# Sequence changes in a nanobody against a Gemmatimonas protein

The target was the alkyl hydroperoxide reductase subunit C/thiol specific antioxidant domain-containing protein from Gemmatimonas.

Target sequence: MSPMSLAAQDPHGDARRVPARGSSVPDQLPTYRLLDQFNRLVTDSSISRRASIIIVAGRNGAAAAERWTQRIRAALTPSGPSVIPVADLVGAPRLLRGLIRGMFPKDSSAAVALDWEGVIGRPIRGDRAPLIAAVYGADGRLREWMTLSTKTEDIATLQRLVALAN

Starting nanobody, numbered sequentially rather than by an antibody scheme: EVQLVESGGGLVQPGRSLTLSCAASGFTVSTNDFGWYRQAPGKQRELVAAIMGSRTNYIDSVRGRFTISRDNAKNSIYLQMNSLRPEDTALYYCARIDFDWDRGRLTTYWGQGTQVTVSS

Backbone model:
Amino acid sequence: MSPMSLAAQDPHGDARRVPARGSSVPDQLPTYRLLDQFNRLVTDSSISRRASIIIVAGRNGAAAAERWTQRIRAALTPSGPSVIPVADLVGAPRLLRGLIRGMFPKDSSAAVALDWEGVIGRPIRGDRAPLIAAVYGADGRLREWMTLSTKTEDIATLQRLVALAN
Amino acid sequence: EVQLVESGGGLVQPGRSLTLSCAASGFTVSTNDFGWYRQAPGKQRELVAAIMGSRTNYIDSVRGRFTISRDNAKNSIYLQMNSLRPEDTALYYCARIDFDWDRGRLTTYWGQGTQVTVSS
Repeated sequence: MSPMSLAAQDPHGDARRVPARGSSVPDQLPTYRLLDQFNRLVTDSSISRRASIIIVAGRNGAAAAERWTQRIRAALTPSGPSVIPVADLVGAPRLLRGLIRGMFPKDSSAAVALDWEGVIGRPIRGDRAPLIAAVYGADGRLREWMTLSTKTEDIATLQRLVALAN
Repeated sequence: EVQLVESGGGLVQPGRSLTLSCAASGFTVSTNDFGWYRQAPGKQRELVAAIMGSRTNYIDSVRGRFTISRDNAKNSIYLQMNSLRPEDTALYYCARIDFDWDRGRLTTYWGQGTQVTVSS
């Protein structure tokens, strides 16, 4: 298990929904060029013309983000919406970045975009919860965002995310 | 009651080696992350080596020469310093590091420091 999940507690069993107001979660999908833990490039151009679900995790949400990503992808068609897991790592000292990267899953199918500079992760997550999903339409506009449970990947929330992404 | 006590500093000639030790009390080294910082006269304190779990990292100027390690049985952290240079002269601090990347906050708990002087 990831060390990042050792102190994780499910603060709430339910996903939460907050209407977009333009004050904290971007109304337009930002442009981004990030690297995953394998130093592979993750960009907004790789998902152009497709709706997307951006899953942003802090330390306490990271293990759950992997589970949510797998379940959401399994509920989508391969040509459908993209699911982009992002780790919000703003504030990590440079010397520690390699060590933190090493804590991420080693399975290449479990890739996570590492956001050290707050390009997309922090703008979506802020300081509001360990785990956030934001759904952007194919036009790049925000449809909805919600908090996700770090304990359970409940069916109702999963179905809602899939519906929002379509 | 939480303490970090460094030892092993001293005066050495260039090219020689030293081992710095850091004894922890009041908490367990096996479940914590650590670094060695150094502060040369007139300079800011800088993190030079870190250990998180079994993984280590170093600044470029000491990579290949310095090794950070932990000994859980002795509840201690070490810095092996080989091929010492006059530029390594500094007060060396052992530190417990607690990085809360959910909030972007680094909290550091310092020891008292041990002086390393590299001089002919």

All structures and outcomes described here were computed, and none was measured.

## 1. Arg55Asn, Asn57Glu and Asp102Ser

The starting nanobody served as the first parent. Its Arg55 touched target Gly102, its Asn57 hydrogen-bonded to the backbone of target Leu95, and its Asp102 hydrogen-bonded to target Arg59, Asn60 and Arg125. Introduced together, the changes impaired predicted binding. No reliable pose emerged, although losing the aspartate's hydrogen bonds may have contributed.

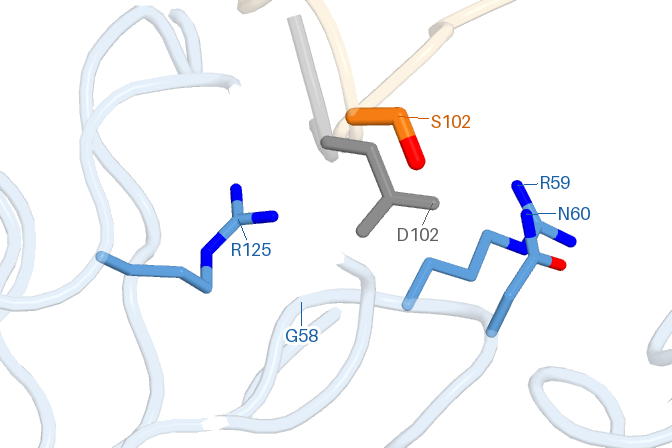
Binder Asp102Ser on the parent's pose, with the old side chain gray, the new one orange, and target Gly58, Arg59, Asn60 and Arg125 blue. These views use one predicted model apiece and draw its polar contacts as dashes; the text goes by what most predictions agree on, which may be fewer bonds.

## 2. Met52Ile

Met52, in the binder's CDR2 loop, rested against the target's helical Leu99 and Ile100. With isoleucine there, predicted binding was down on the parent. The complex could not be modelled confidently; possibly the stiffer isoleucine fitted this surface less well.

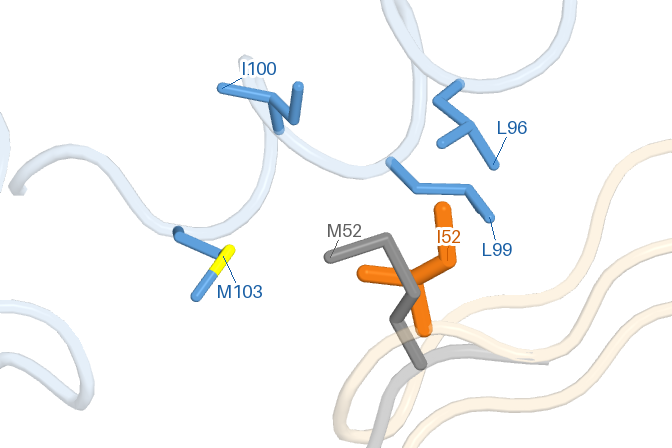
Binder Met52Ile on the parent's pose, beside target Leu96, Leu99, Ile100 and Met103.

## 3. Asn57Tyr

Binder Asn57 lay against target Leu95 and Leu99, hydrogen-bonding to the former's backbone. The computed consequence of Asn57Tyr for complex formation was a loss. The binder's placement was uncertain, but the rigid ring may have been too bulky here.

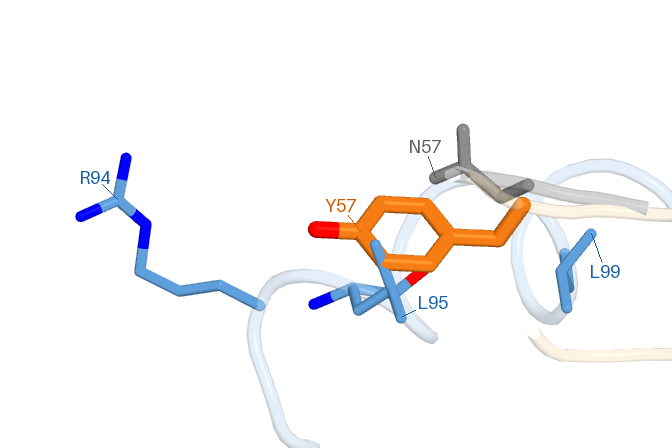
Binder Asn57Tyr on the parent's pose, beside target Arg94, Leu95 and Leu99.

## 4. Arg55Met, Tyr58Lys and Phe99His

Binder Arg55 sat near the similarly charged target Lys106, and binder Tyr58 grazed target Leu95. In CDR3, Phe99 contacted target Gly91, Ala92 and Ile100. The variant's modelled affinity appeared lower than the parent's. No dependable structure showed why, though polar histidine might suit that nonpolar patch poorly.

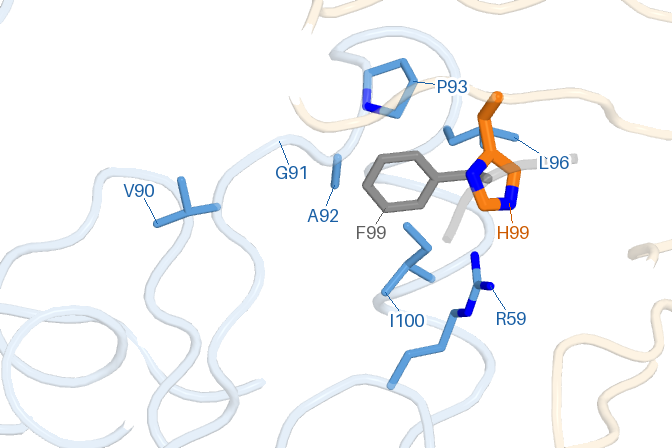
Binder Phe99His with target Arg59, Gly91, Ala92 and Ile100.

## 5. Met52Ile, Phe99Trp and Trp101Phe

Binder Met52 and Phe99 both touched target Ile100, while binder Trp101 met target Gly58, Arg59, Leu89 and Phe104. This variant was predicted to bind less strongly. Its pose was unresolved, and since Met52Ile had been unfavorable alone, the aromatic exchanges could not be judged.

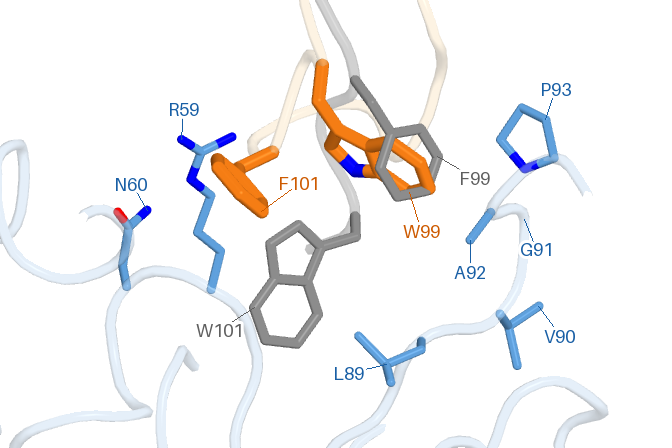
Binder Trp101Phe and Phe99Trp on the parent's pose, near target Arg59, Asn60 and Leu89 to Pro93.

## 6. Met52Ile, Arg55Thr and Tyr58Trp

These CDR2 residues lined one target helix, meeting its Leu99 and Ile100, its Gly102 and, marginally, its Leu95, respectively. As a result of the changes, predicted affinity decreased. No trustworthy contacts were obtained, and Met52Ile might again have accounted for the decline.

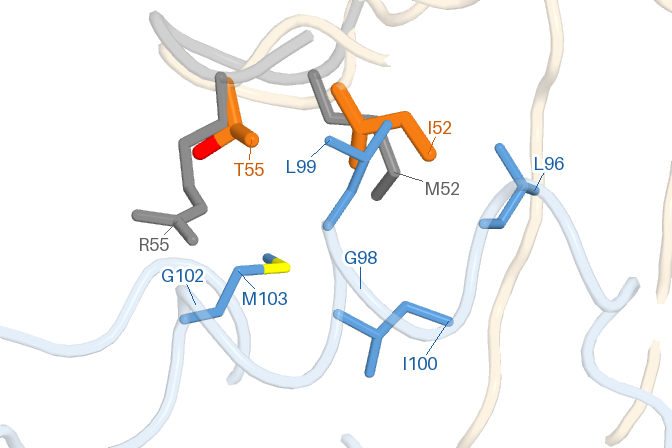
Binder Met52Ile and Arg55Thr on the parent's pose, beside target Leu99, Ile100, Gly102 and Met103.

## 7. Phe99Tyr, Asp100Gly and Leu106Asn

Binder Phe99 lay on target Gly91, Ala92 and Ile100, binder Asp100 had no stable partner, and binder Leu106 brushed target Pro93 and Leu96. Swapped into the parent, the changes greatly boosted predicted binding, and this design became the parent.

In a shifted pose, Tyr99 also reached target Leu89, and the Gly100 backbone hydrogen-bonded to target Val90, Arg122 and Arg125. Asn106 made only glancing contact. Binder Asp33 gained a salt bridge to target Arg59, and binder Asp102 traded its hydrogen bonds to target Arg59 and Asn60 for another such bridge. Glycine, flexible and without a side chain, plausibly let CDR3 approach more closely, although no change was isolated.

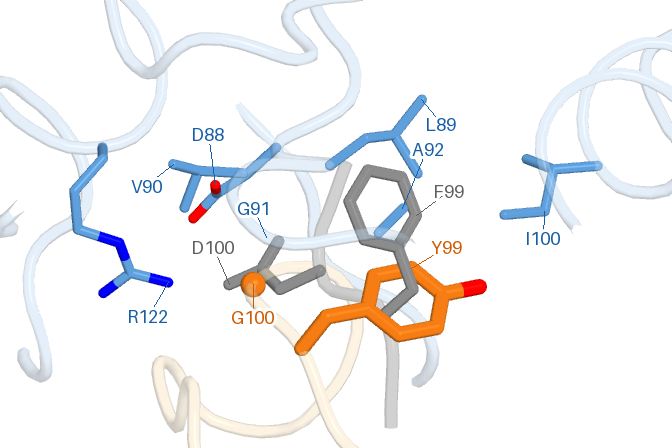
Binder Phe99Tyr and Asp100Gly, with the old binder on the new pose, near target Leu89, Val90, Ile100 and Arg122.

## 8. Tyr99Phe, Asp102Leu and Arg103Asn

Binder Tyr99 reached target Leu89, binder Asp102 paired with target Arg59, and binder Arg103 skimmed target Arg125 and Asp127. With these replaced, computed binding was sharply down. The pose moved, Phe99 missed target Leu89, and Asn103 had no lasting contact. Leu102 touched target Arg59 but could not complement its charge, a likely part of the cost.

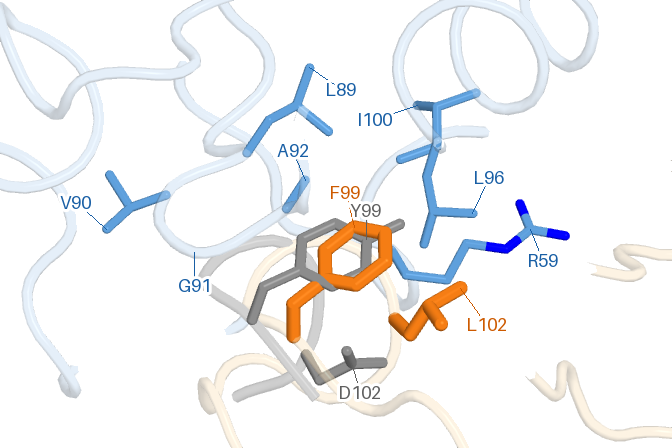
Binder Tyr99Phe and Asp102Leu with target Arg59, Leu89, Ala92 and Ile100.

## 9. Gly100Asp, Trp101Phe and Asn106Leu

Binder Gly100 hydrogen-bonded to target Val90, which binder Asn106 grazed. Binder Trp101 nestled among target Gly58, Arg59, Ala62, Ala87, Leu89, Met103 and Phe104. The predicted consequence was a large loss of binding, with no credible pose. Aspartate may have hindered the backbone's approach, and phenylalanine may have underfilled the tryptophan's site.

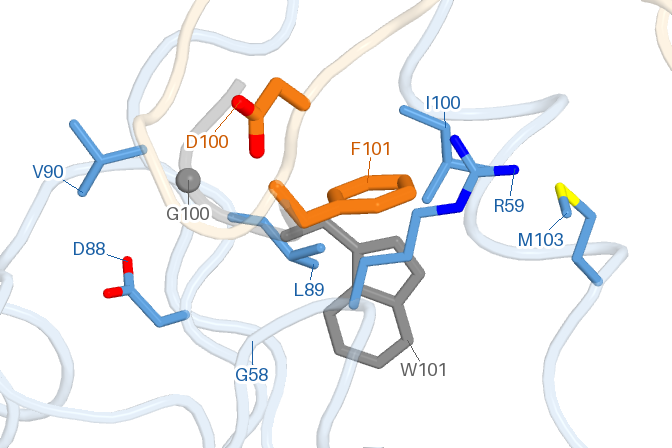
Binder Trp101Phe and Gly100Asp with target Arg59, Asp88, Leu89 and Val90.

## 10. Asp33Tyr, Ala50Lys and Tyr99Arg

Asp33, in CDR1, paired with target Arg59, while binder Ala50 touched target Leu96 and binder Tyr99 met target Leu89 and Ile100. Modelled affinity appeared far lower than the parent's. The arrangement was uncertain, but removing a salt bridge and placing charges against hydrophobic residues were both plausible penalties.

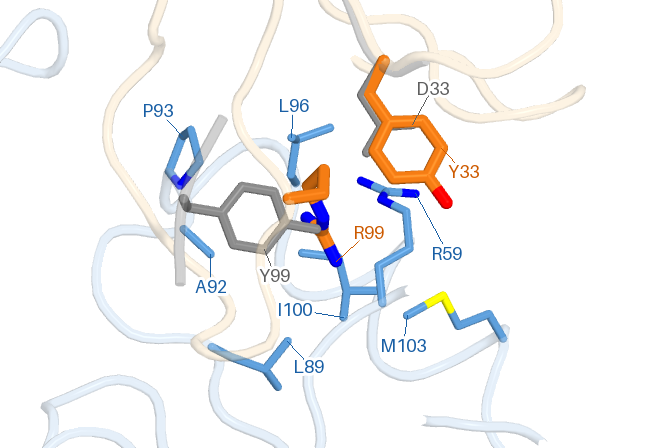
Binder Tyr99Arg and Asp33Tyr on the parent's pose, near target Arg59, Leu89, Leu96 and Ile100.

## 11. Asp33Tyr, Asn106Gly and Thr107Val

Binder Asp33 formed a salt bridge with target Arg59, whereas binder Asn106 scarcely reached the target and Thr107 made no regular contact. The variant was expected to bind much less strongly. It could not be placed reliably; the missing negative charge was the simplest explanation, though untested alone.

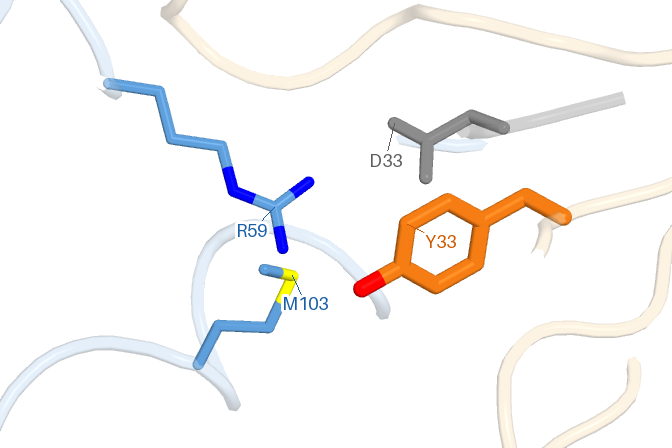
Binder Asp33Tyr with target Arg59 and Met103.

## 12. Met52Val

Binder Met52 still leaned on target Leu99 and Ile100. As a result of Met52Val, predicted affinity increased, and this design became the parent. Valine kept both contacts and added target Leu96. Binder Arg55 gained a hydrogen bond to the backbone of target Gly102, while binder Trp101 lost touch with target Met103.

The shorter side chain may have let CDR2 settle against the helix. Isoleucine, similarly branched but larger, had been unfavorable, albeit in a different parent.

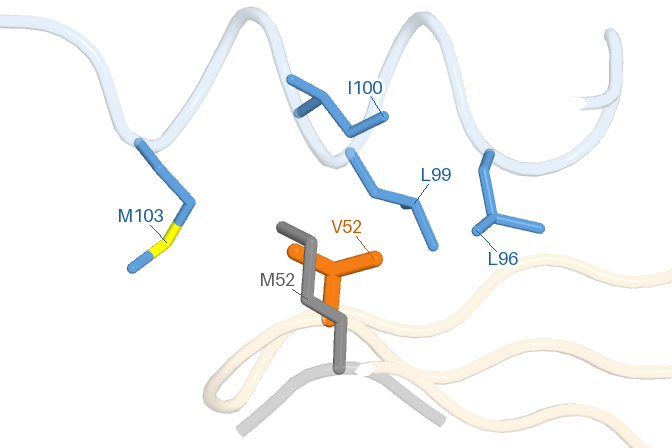
Binder Met52Val with target Leu96, Leu99, Ile100 and Met103.

## 13. Val52Met, Asn57Asp and Asn106Leu

Binder Val52 and Asn57 together covered target Leu95, Leu96, Leu99 and Ile100, and binder Asn106 now rested on target Gly91. Placed in the parent, the changes severely impaired predicted binding, leaving no convincing pose. Restoring methionine presumably undid the preceding gain, and a charge beside the leucines may have cost more.

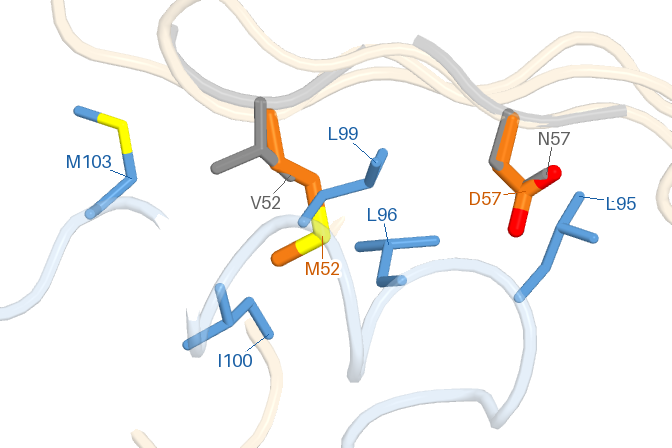
Binder Val52Met and Asn57Asp on the parent's pose, beside target Leu95, Leu96, Leu99 and Ile100.

## 14. Asp33Tyr, Trp101Asn and Arg103Trp

Binder Asp33 paired with target Arg59, binder Trp101 filled the site around target Leu89 and Phe104, and binder Arg103 brushed target Arg122, Arg125 and Pro130. With these changes, modelled binding was far below the parent's.

The binder shifted, and although its Asp98 gained a salt bridge to target Arg59, those from positions 33 and 102 disappeared. Asn101 made only a backbone hydrogen bond to target Arg125, and Trp103 found no steady partner. Losing the large ring at 101 probably contributed.

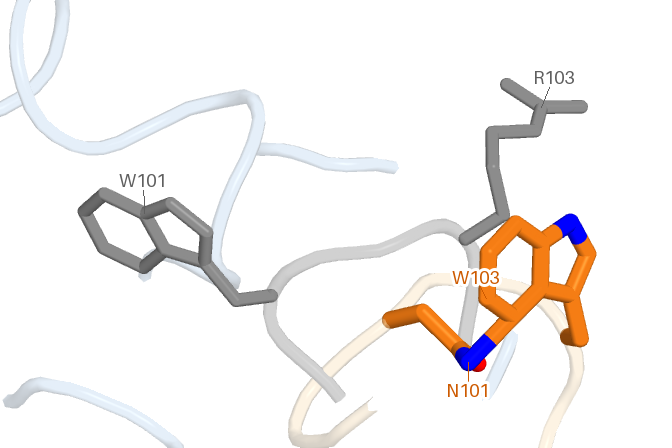
Binder Trp101Asn and Arg103Trp, with the old binder on the new pose and no target residue near enough to draw.

## 15. Asn57Met, Tyr58Trp and Asn106Leu

Binder Asn57 hydrogen-bonded to target Leu95, which binder Tyr58 grazed, and binder Asn106 touched target Gly91. The changes made essentially no difference to predicted complex formation, and the parent was retained. In an altered pose, Met57 lay across target Leu95, Leu96 and Leu99, Trp58 lacked a stable contact, and Leu106 met target Arg17. Added hydrophobic contact may have offset the lost hydrogen bond.

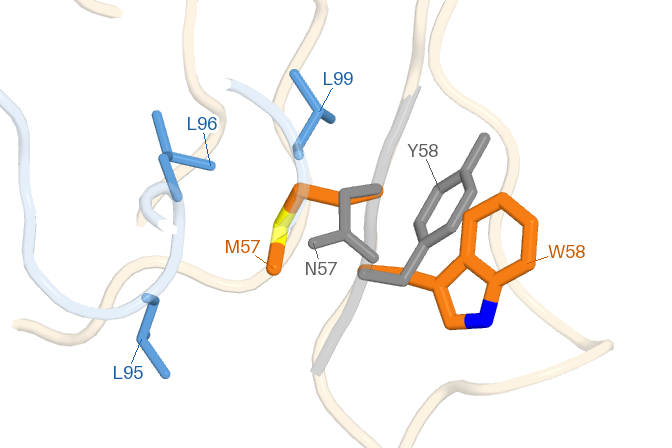
Binder Asn57Met and Tyr58Trp, with the old binder on the new pose, beside target Leu95, Leu96 and Leu99.

## 16. Gly100His

The backbone of binder Gly100 hydrogen-bonded to target Val90, Arg122 and Arg125. With histidine, computed affinity seemed far lower than the parent's. No pose was established, but this single change supported the inference that the loop needed glycine's small size or backbone freedom.

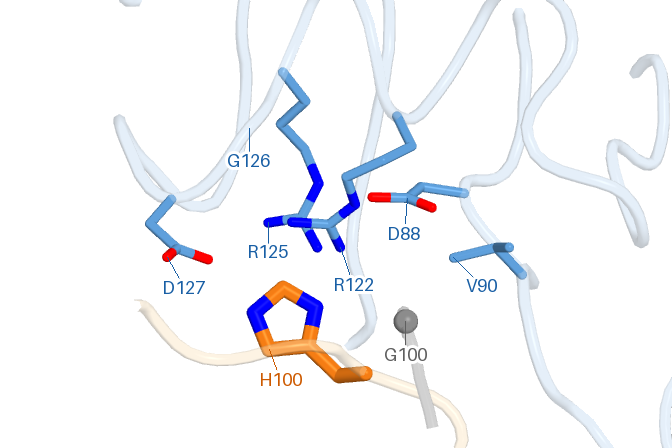
Binder Gly100His on the parent's pose, near target Asp88, Val90, Arg122 and Arg125.

## 17. Thr31Asn, Gly53Tyr and Asp102Gly

Binder Thr31 and Gly53 lightly touched target Arg59 and Met103, respectively, and binder Asp102 paired with that arginine. The variant was predicted to bind far less strongly. Asn31 remained peripheral and Tyr53 settled on target Met103, but the pose moved and binder Gly100 lost its bond to target Arg122. As in design 8, removing the salt bridge at 102 was a likely cause.

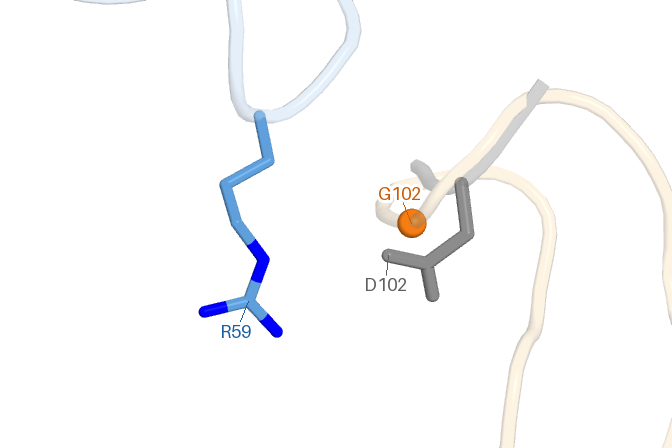
Binder Asp102Gly, with the old binder on the new pose, beside target Arg59.

## 18. Asn57Asp, Gly100Asp and Asn106Leu

Binder Asn57 and Gly100 hydrogen-bonded to the backbones of target Leu95 and Val90, respectively, and binder Asn106 met target Gly91. As a result of the changes, expected affinity decreased steeply. The geometry was unresolved, but design 16 suggested that losing the glycine could have sufficed.

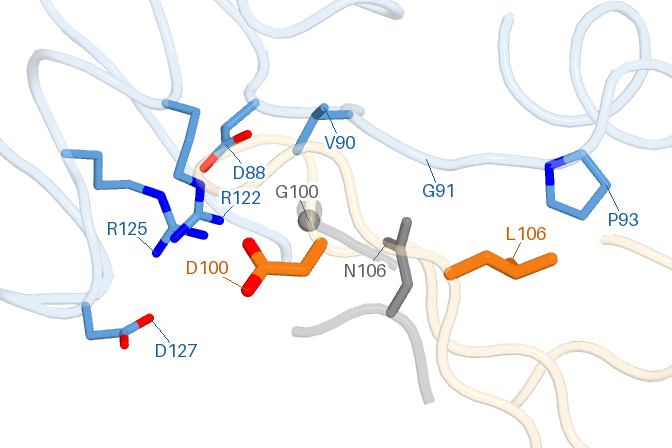
Binder Gly100Asp and Asn106Leu on the parent's pose, near target Asp88, Val90, Gly91 and Arg122.

## What the predictions favored

Design 12 was the best overall, carrying Met52Val, Phe99Tyr, Asp100Gly and Leu106Asn. Its predicted binding far exceeded the starting nanobody's, and its interface was modelled with moderate confidence.

Final sequence: EVQLVESGGGLVQPGRSLTLSCAASGFTVSTNDFGWYRQAPGKQRELVAAIVGSRTNYIDSVRGRFTISRDNAKNSIYLQMNSLRPEDTALYYCARIDYGWDRGRNTTYWGQGTQVTVSS

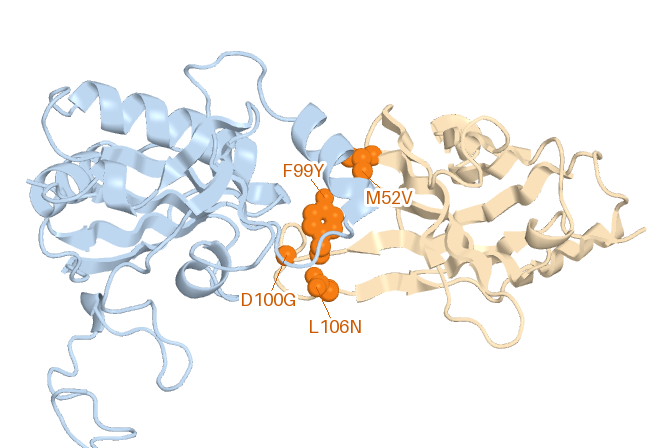
The final complex, with the target pale blue, the binder pale orange and side chains differing from the start as orange spheres.

The predictions favored a CDR3 lying close along the target's backbone, with glycine at binder position 100, a preference tested by a single change. Beside it, Tyr99 covered target Leu89, Gly91, Ala92 and Ile100, Trp101 filled the neighboring site, and binder Asp33 and Asp102 both paired with target Arg59. Support for these aromatic and acidic residues came only from combined changes.

Against the target's leucine-rich helix, the predictions favored compact valine at binder position 52, with further nonpolar contact from binder Leu47, Ala50 and Ile97. Position 57 accepted asparagine or, alongside changes at 58 and 106, flexible methionine.

They argued against a side chain at binder position 100, a smaller residue at 101, loss of either acid facing target Arg59, tyrosine at 57 and, more tentatively, isoleucine at 52 or charges at 50, 57 and 99, where the target presented a largely hydrophobic surface.